# Minibinder variants against bacterial ribose-5-phosphate isomerase B

The target was bacterial ribose-5-phosphate isomerase B.

Target sequence: MKIIMGADPAGFELKNAIKADLLKKGYDITDIDPEAPVLFQEAAVAVAQGVQSREYDRGIAICGTGMGVSIICNKHRGVYAALCESLYQARRAKAVNNTNVLCMGGFIIGNEMGIEMANAWLEAEHMSGLTPEMARIVEKEYDQLVEFEKTVYPNEEGQQ

Starting binder sequence: MAEWQKQGFDSRKEFGLVLLKYVLQFRDAYKARRRGEISQEEAERRERAIAKAMEEELERYRRR

Here is the predicted structure of the unmutated complex.
Amino acid sequence: MKIIMGADPAGFELKNAIKADLLKKGYDITDIDPEAPVLFQEAAVAVAQGVQSREYDRGIAICGTGMGVSIICNKHRGVYAALCESLYQARRAKAVNNTNVLCMGGFIIGNEMGIEMANAWLEAEHMSGLTPEMARIVEKEYDQLVEFEKTVYPNEEGQQ
Amino acid sequence: MAEWQKQGFDSRKEFGLVLLKYVLQFRDAYKARRRGEISQEEAERRERAIAKAMEEELERYRRR
């Protein structure tokens, strides 16, 4: 699993804390700038494009509240970013919604909570920990989301 | 043109580190208020001072 991470000034310390934990656990991490923060738009675009191109399997983007990076990531076709503020959300964001980017706010989430959230999200797979009935429901809902996304950009042609 | 170039910086990293310096000061004022260590009025005074210092530093870069 290849992971891309990025943060603005408000998310920089949380990004580094999560990255240090994930590296200790043997995750394959690419940090868009390990030495200095970027702007939240730059962090979100780099993370979203890395996931959209399938160069990376998952992304983590962090700003002050997480809202800015979440908004920008979700403007990219095929990118489904989850803004999470709890361990429960982080665990379910992959299992239920098959999100491929985790967003957090560095002013909101402390380092220990952020590490737990990132680990819970990365350990989850789509439909993991669900009953067979719920797995079919969330799989169908994801398929519907992907189909809905095709209608978001009405000036695009070539639905095959 | 990238924002760091518009602001007169020679590199993206230099720009990010300058912004980080001020964001940490904003965060510290916010946390002090939330902990009850300072009043809302004092926090707002600190934030205005931090914003002024940041704009003055950014202006110096634009003039380089």

All structures and binding effects described here were predicted computationally rather than measured in a laboratory.

## 1. Asp28→Pro

Asp28, in the binder's second helix, had no consistent contact with the target. Its replacement left the score essentially unchanged, and the starting design remained the current lead. The variant could not be placed reliably on the target, so the effect of proline, which usually distorts a helix, was unclear.

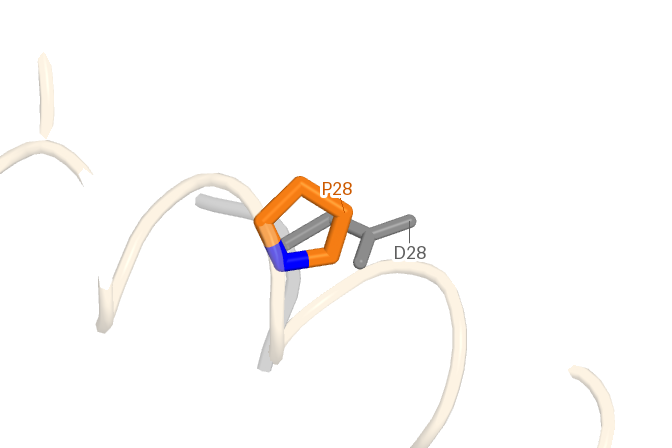
Asp28→Pro, with the old side chain gray and the new one orange; target residues, blue in the close-ups, are too distant to appear here. Dashes in these pictures mark polar contacts in a single prediction; only those that persist from model to model count as bonds in the text.

## 2. Leu19→Ile and Arg27→Gln

In the same helix, Leu19 touched target Pro9, while Arg27 formed a salt bridge with target Glu13 and lay against Phe107. The variant was inferior by the score and was dropped. Its binding position was uncertain. Neutral glutamine cannot form that salt bridge, a plausible cost, although isoleucine may also have contributed.

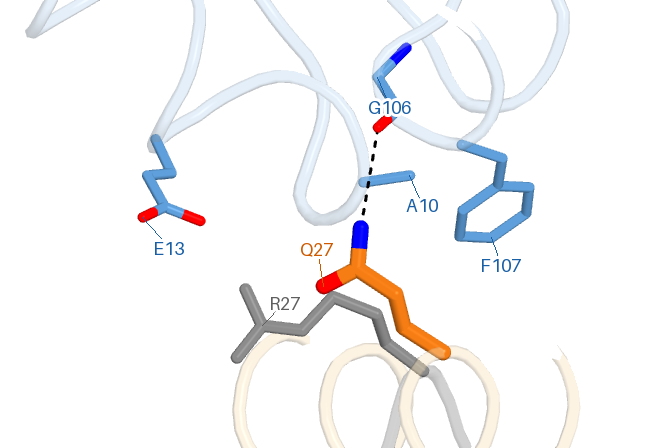
Arg27→Gln, with target Ala10, Glu13, Gly106 and Phe107.

## 3. Val23→Phe

Binder Val23 rested against target Pro9, Ala10 and Phe107. The modelled interface improved, and this variant became the current lead. Phe23 still touched Pro9 and Ala10, though no longer Phe107. The larger ring probably covered this nonpolar patch more fully, and it also removed a β-branched residue, which helices tend to disfavor.

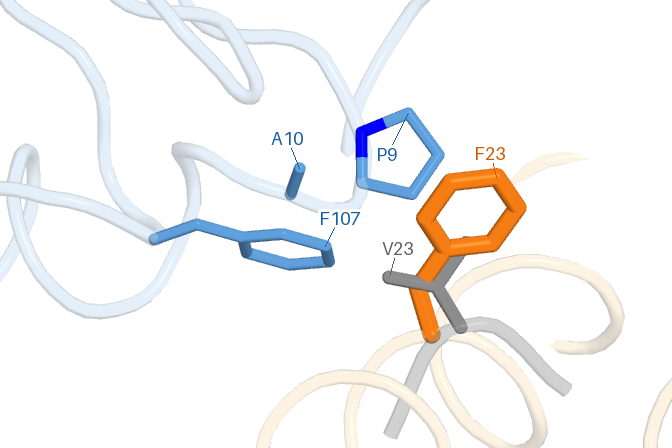
Val23→Phe, with target Pro9, Ala10 and Phe107.

## 4. Leu17→Val, Leu19→Ile and Tyr30→Met

Binder Leu17, Leu19 and Tyr30 contacted target Ala36, Pro9 and Phe107, respectively. By the model, the variant was far less likely to bind, and it was discarded. No dependable complex emerged. Adding β-branched residues to the helix or removing the aromatic ring beside target Phe107 could each have been responsible.

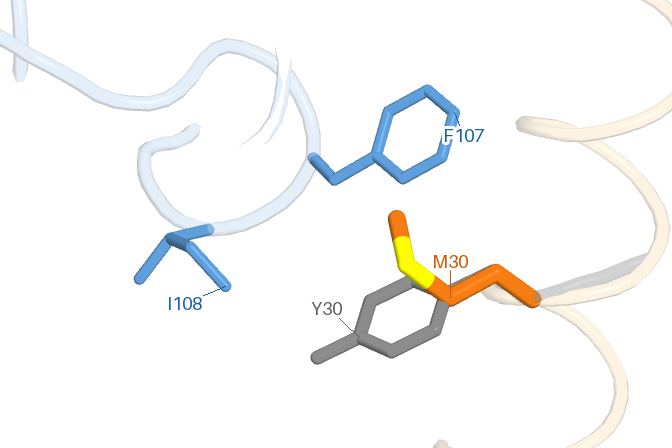
Tyr30→Met, overlaid on the earlier design's pose, with target Phe107 and Ile108.

## 5. Lys31→Leu

Lys31, further along the binder's second helix, did not regularly touch the target. The modelled interface deteriorated sharply, so the current lead was retained. The variant had no well-defined position on the target. Because lysine had no steady interaction to lose, the contacts did not explain this result.

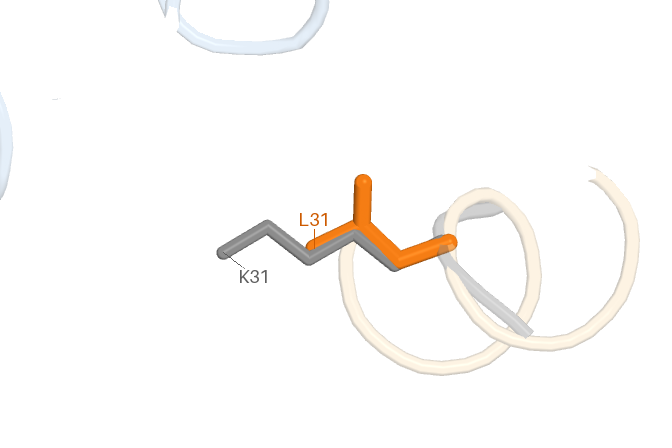
Lys31→Leu, overlaid on the earlier design's pose, with no target residue near enough to draw.

## 6. Arg12→Lys and Phe23→Asn

Binder Arg12 formed a salt bridge with target Asp33 and touched Val38, while binder Phe23 covered target Pro9 and Ala10. The variant was expected to be a much weaker binder and was set aside. Its placement was unreliable. Lysine preserved the positive charge, so polar asparagine on a nonpolar patch seemed the likelier cause, though neither mutation was tested alone.

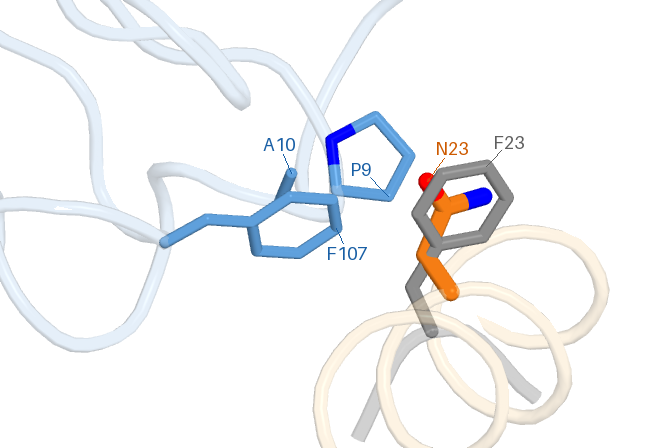
Phe23→Asn, with target Pro9, Ala10 and Phe107.

## 7. Arg27→Leu

The binder's Arg27 paired with target Glu13 and leaned on Phe107. This single mutation was markedly inferior by the score and was not kept. The model found no convincing binding arrangement. Leucine can make nonpolar contacts but offers neither charge nor side-chain hydrogen bonds, suggesting, in agreement with variant 2, that arginine's charged tip mattered here.

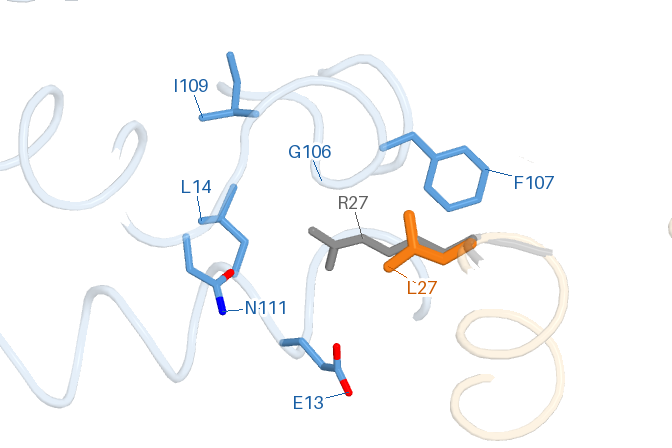
Arg27→Leu, overlaid on the earlier design's pose, with target Glu13, Leu14, Gly106, Phe107, Ile109 and Asn111.

## 8. Arg12→Glu, Tyr30→Phe and Arg34→Tyr

Binder Arg12 formed a salt bridge with target Asp33 and touched Val38. Binder Tyr30 met target Phe107, and binder Arg34 hydrogen-bonded to the backbone of target Ile108. The modelled interface deteriorated greatly, leaving the current lead in place. The complex was poorly defined. Repulsion between the new glutamate and target Asp33 was a reasonable suspect, but the mutations could not be separated.

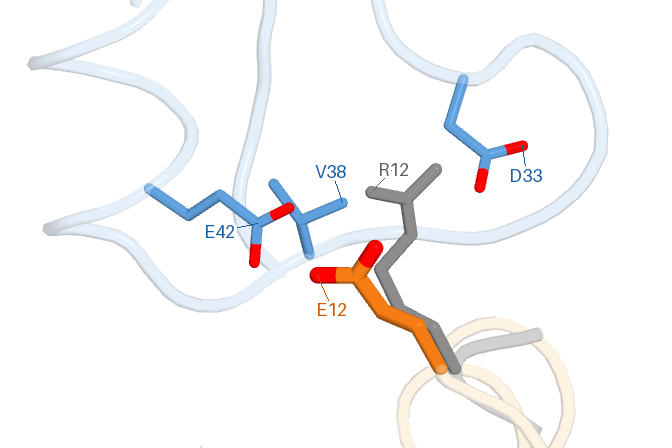
Arg12→Glu, with target Asp33, Val38 and Glu42.

## 9. Leu24→Pro and Arg34→Thr

Binder Leu24 lay against target Glu13, and binder Arg34 bonded to the backbone of target Ile108. Binding was much less likely by the model, and neither mutation was retained. No trustworthy pose was obtained. Proline may have bent the helix between binder Phe23 and Arg27, and threonine may have been too short to reach the target backbone.

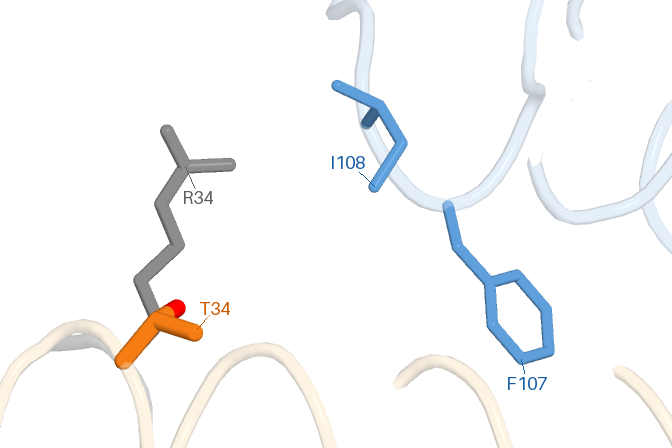
Arg34→Thr, overlaid on the earlier design's pose, with target Phe107 and Ile108.

## 10. Asp28→Pro and Lys31→Leu

Neither Asp28 nor Lys31 of the binder made lasting contact with the target. The variant was expected to be a much stronger binder, and it became the current lead.

Pro28 stayed clear of the target, but Leu31 settled against target Ile108 and Gly110. Binder Phe23 gained contact with target Phe107, and binder Arg27 touched target Gly106 and hydrogen-bonded to the Ile109 backbone. Binder Lys13 lost contact with target Ala36.

Separately, proline had made little difference on the starting design and leucine had been very unfavorable. Proline may therefore have reshaped the helix enough to bring leucine onto the target's nonpolar loop.

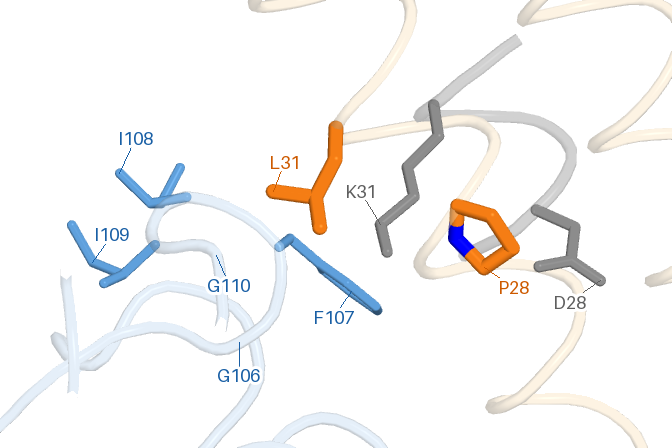
Lys31→Leu and Asp28→Pro, with target Gly106, Phe107, Ile108, Ile109 and Gly110.

## 11. Leu19→Ile and Arg34→Gln

Binder Leu19 touched target Pro9. Binder Arg34 now formed a salt bridge with target Glu85, besides contacting Ile108 and hydrogen-bonding to its backbone. The score placed this variant far below the current lead, which was kept. Its pose was uncertain. Glutamine gave up the charge, but isoleucine had also appeared in unfavorable variants 2 and 4, so its branched shape may have fitted poorly.

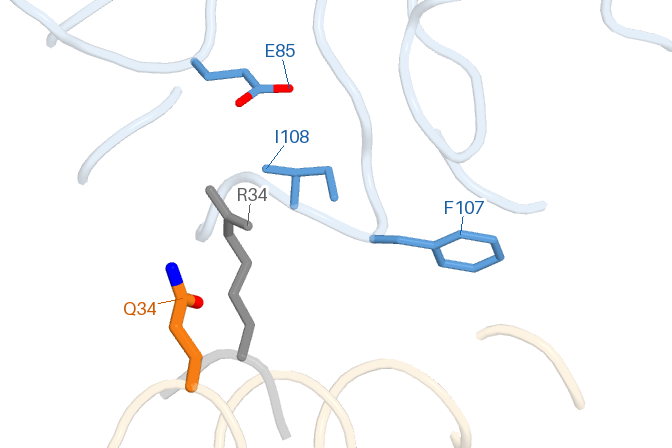
Arg34→Gln, with target Glu85, Phe107 and Ile108.

## 12. Phe15→Ala, Phe23→Leu and Phe26→Lys

Binder Phe15 only grazed target Leu39, whereas Phe23 contacted target Pro9, Ala10 and Phe107. Binder Phe26 also met target Phe107. The variant was far less likely to bind, by the model, and was abandoned. It could not be positioned with confidence. The mutations removed considerable nonpolar bulk and put a charge beside target Phe107, possibly disturbing both the interface and the binder's fold.

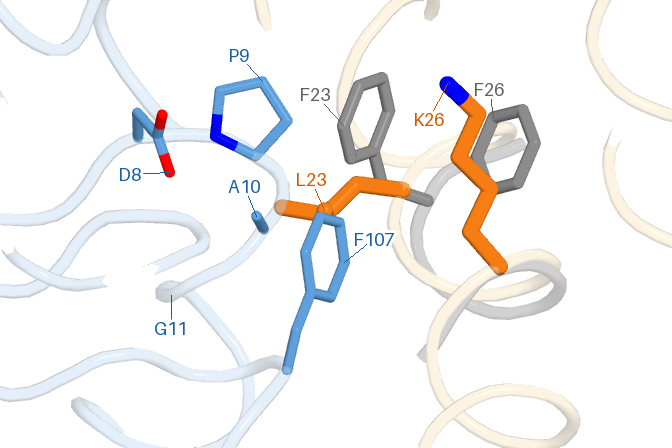
Phe23→Leu and Phe26→Lys, overlaid on the earlier design's pose, with target Asp8, Pro9, Ala10, Gly11 and Phe107.

## 13. Phe23→Leu and Arg34→Met

Binder Phe23 spanned target Pro9, Ala10 and Phe107, while binder Arg34 engaged target Glu85 and Ile108. A much weaker binder was expected, and the current lead stood. No reliable binding mode was found. Leucine may have filled the patch less well than a flat ring, and methionine lacked arginine's hydrogen-bond donors; either could account for the decline.

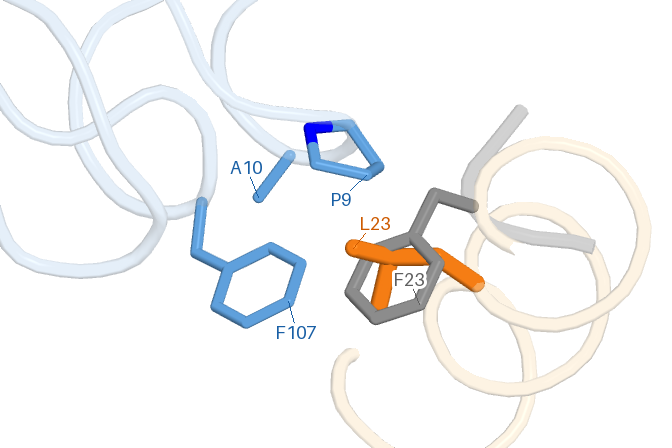
Phe23→Leu, with target Pro9, Ala10 and Phe107.

## 14. Phe26→Met and Arg34→Asn

Binder Phe26 rested on target Phe107. Binder Arg34 paired with target Glu85, touched Ile108 and bonded to its backbone. The variant was superior by the score and became the current lead.

Met26 preserved the contact with target Phe107, and Asn34 hydrogen-bonded to that residue's backbone. Binder Lys13 regained contact with target Ala36. The salt bridge to target Glu85 was thus dispensable in this setting. Flexible methionine and a short amide may have fitted the loop more closely, though their contributions were not isolated.

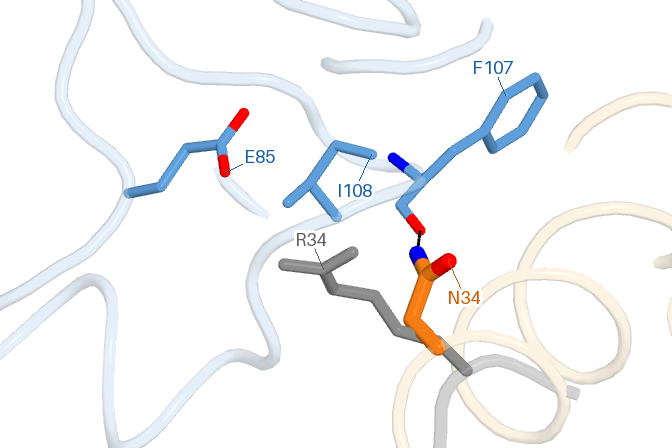
Arg34→Asn, with target Glu85, Phe107 and Ile108.

## 15. Glu3→Met, Lys13→Asn and Leu24→Ile

Glu3, in the binder's first helix, touched target Leu39. Binder Lys13 contacted target Glu35 and Ala36, forming a salt bridge with the former, and binder Leu24 touched target Glu13. The modelled interface deteriorated, and the mutations were not adopted.

Met3 and Ile24 kept their predecessors' partners, but Asn13 reached only target Ala36. Binder Arg27 also lost its salt bridge with target Glu13. These losses apparently outweighed a new salt bridge between binder Arg12 and target Glu42 and firmer contact between binder Phe15 and target Leu39.

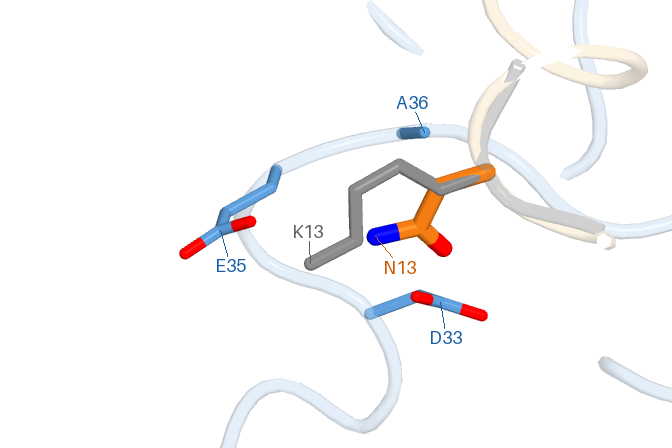
Lys13→Asn, with target Asp33, Glu35 and Ala36.

## 16. Arg12→Ala and Phe23→Glu

Binder Arg12 paired with target Asp33, and binder Phe23 sat against target Pro9, Ala10 and Phe107. The variant was greatly inferior by the score and was rejected. Its location on the target was unresolved. Alanine could not maintain the salt bridge, and glutamate brought a charge to a nonpolar surface, so both were plausible liabilities.

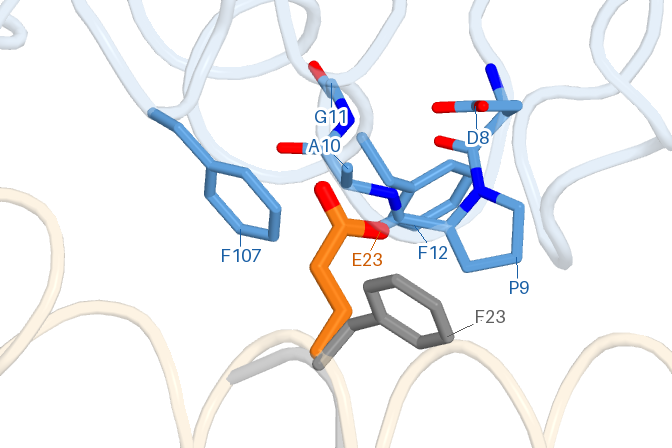
Phe23→Glu, overlaid on the earlier design's pose, with target Asp8, Pro9, Ala10, Gly11, Phe12 and Phe107.

## 17. Leu17→Lys, Ala43→Leu and Arg63→Asn

Binder Leu17 touched target Ala36, while Ala43 and Arg63, in the binder's third helix, had no persistent target contacts. By the model, the variant was more likely to bind, and it became the current lead.

Lys17 still touched target Ala36, and Leu43 and Asn63 remained outside the interface. The contacts did not explain the gain. Lysine may have suited the nearby acidic target residues, or the other mutations may have acted through the binder's fold.

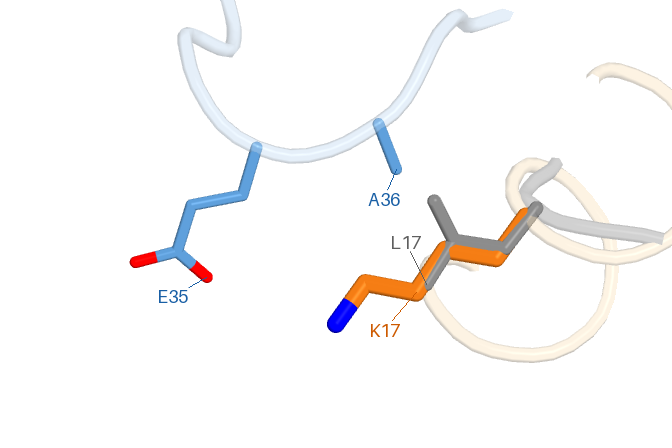
Leu17→Lys, with target Glu35 and Ala36.

## Final design and target preferences

Variant 17 was the best overall, far superior to the starting design by the score and with a confidently predicted interface. It carried Leu17→Lys, Val23→Phe, Phe26→Met, Asp28→Pro, Lys31→Leu, Arg34→Asn, Ala43→Leu and Arg63→Asn.

Final binder sequence: MAEWQKQGFDSRKEFGKVLLKYFLQMRPAYLARNRGEISQEELERRERAIAKAMEEELERYRNR

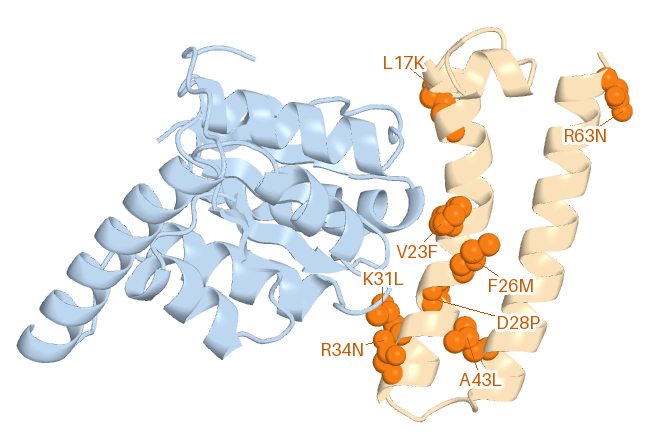
The final complex, with the target pale blue, the binder pale orange and side chains differing from the start shown as orange spheres.

The predictions favored an interface carried by the binder's second helix, with nonpolar side chains at its center. Binder Phe23 covered target Pro9, Ala10 and Phe107; Met26 and Tyr30 also met Phe107; and Leu19 and Leu20 lay against target Pro9 and the Phe12/Pro37 surface, respectively. Binder Leu31 reached target Ile108 and Gly110, but was favored only together with Pro28.

The predictions also favored positive charges facing the target's acidic residues. Binder Arg27 had the clearest support, pairing with target Glu13 and hydrogen-bonding to Asn111 and the Gly106 and Ile109 backbones. Binder Arg12 paired with target Asp33, and Lys13 with Asp33 and Glu35. At binder position 34, a short amide bonding to the target Phe107 backbone sufficed.

The predictions argued most directly against removing Arg27 or introducing Leu31 without Pro28. Other binder changes to avoid, seen only in combinations, were polar residues or leucine at position 23, isoleucine at 19, proline at 24, lysine at 26, and replacement of Arg12 or Lys13.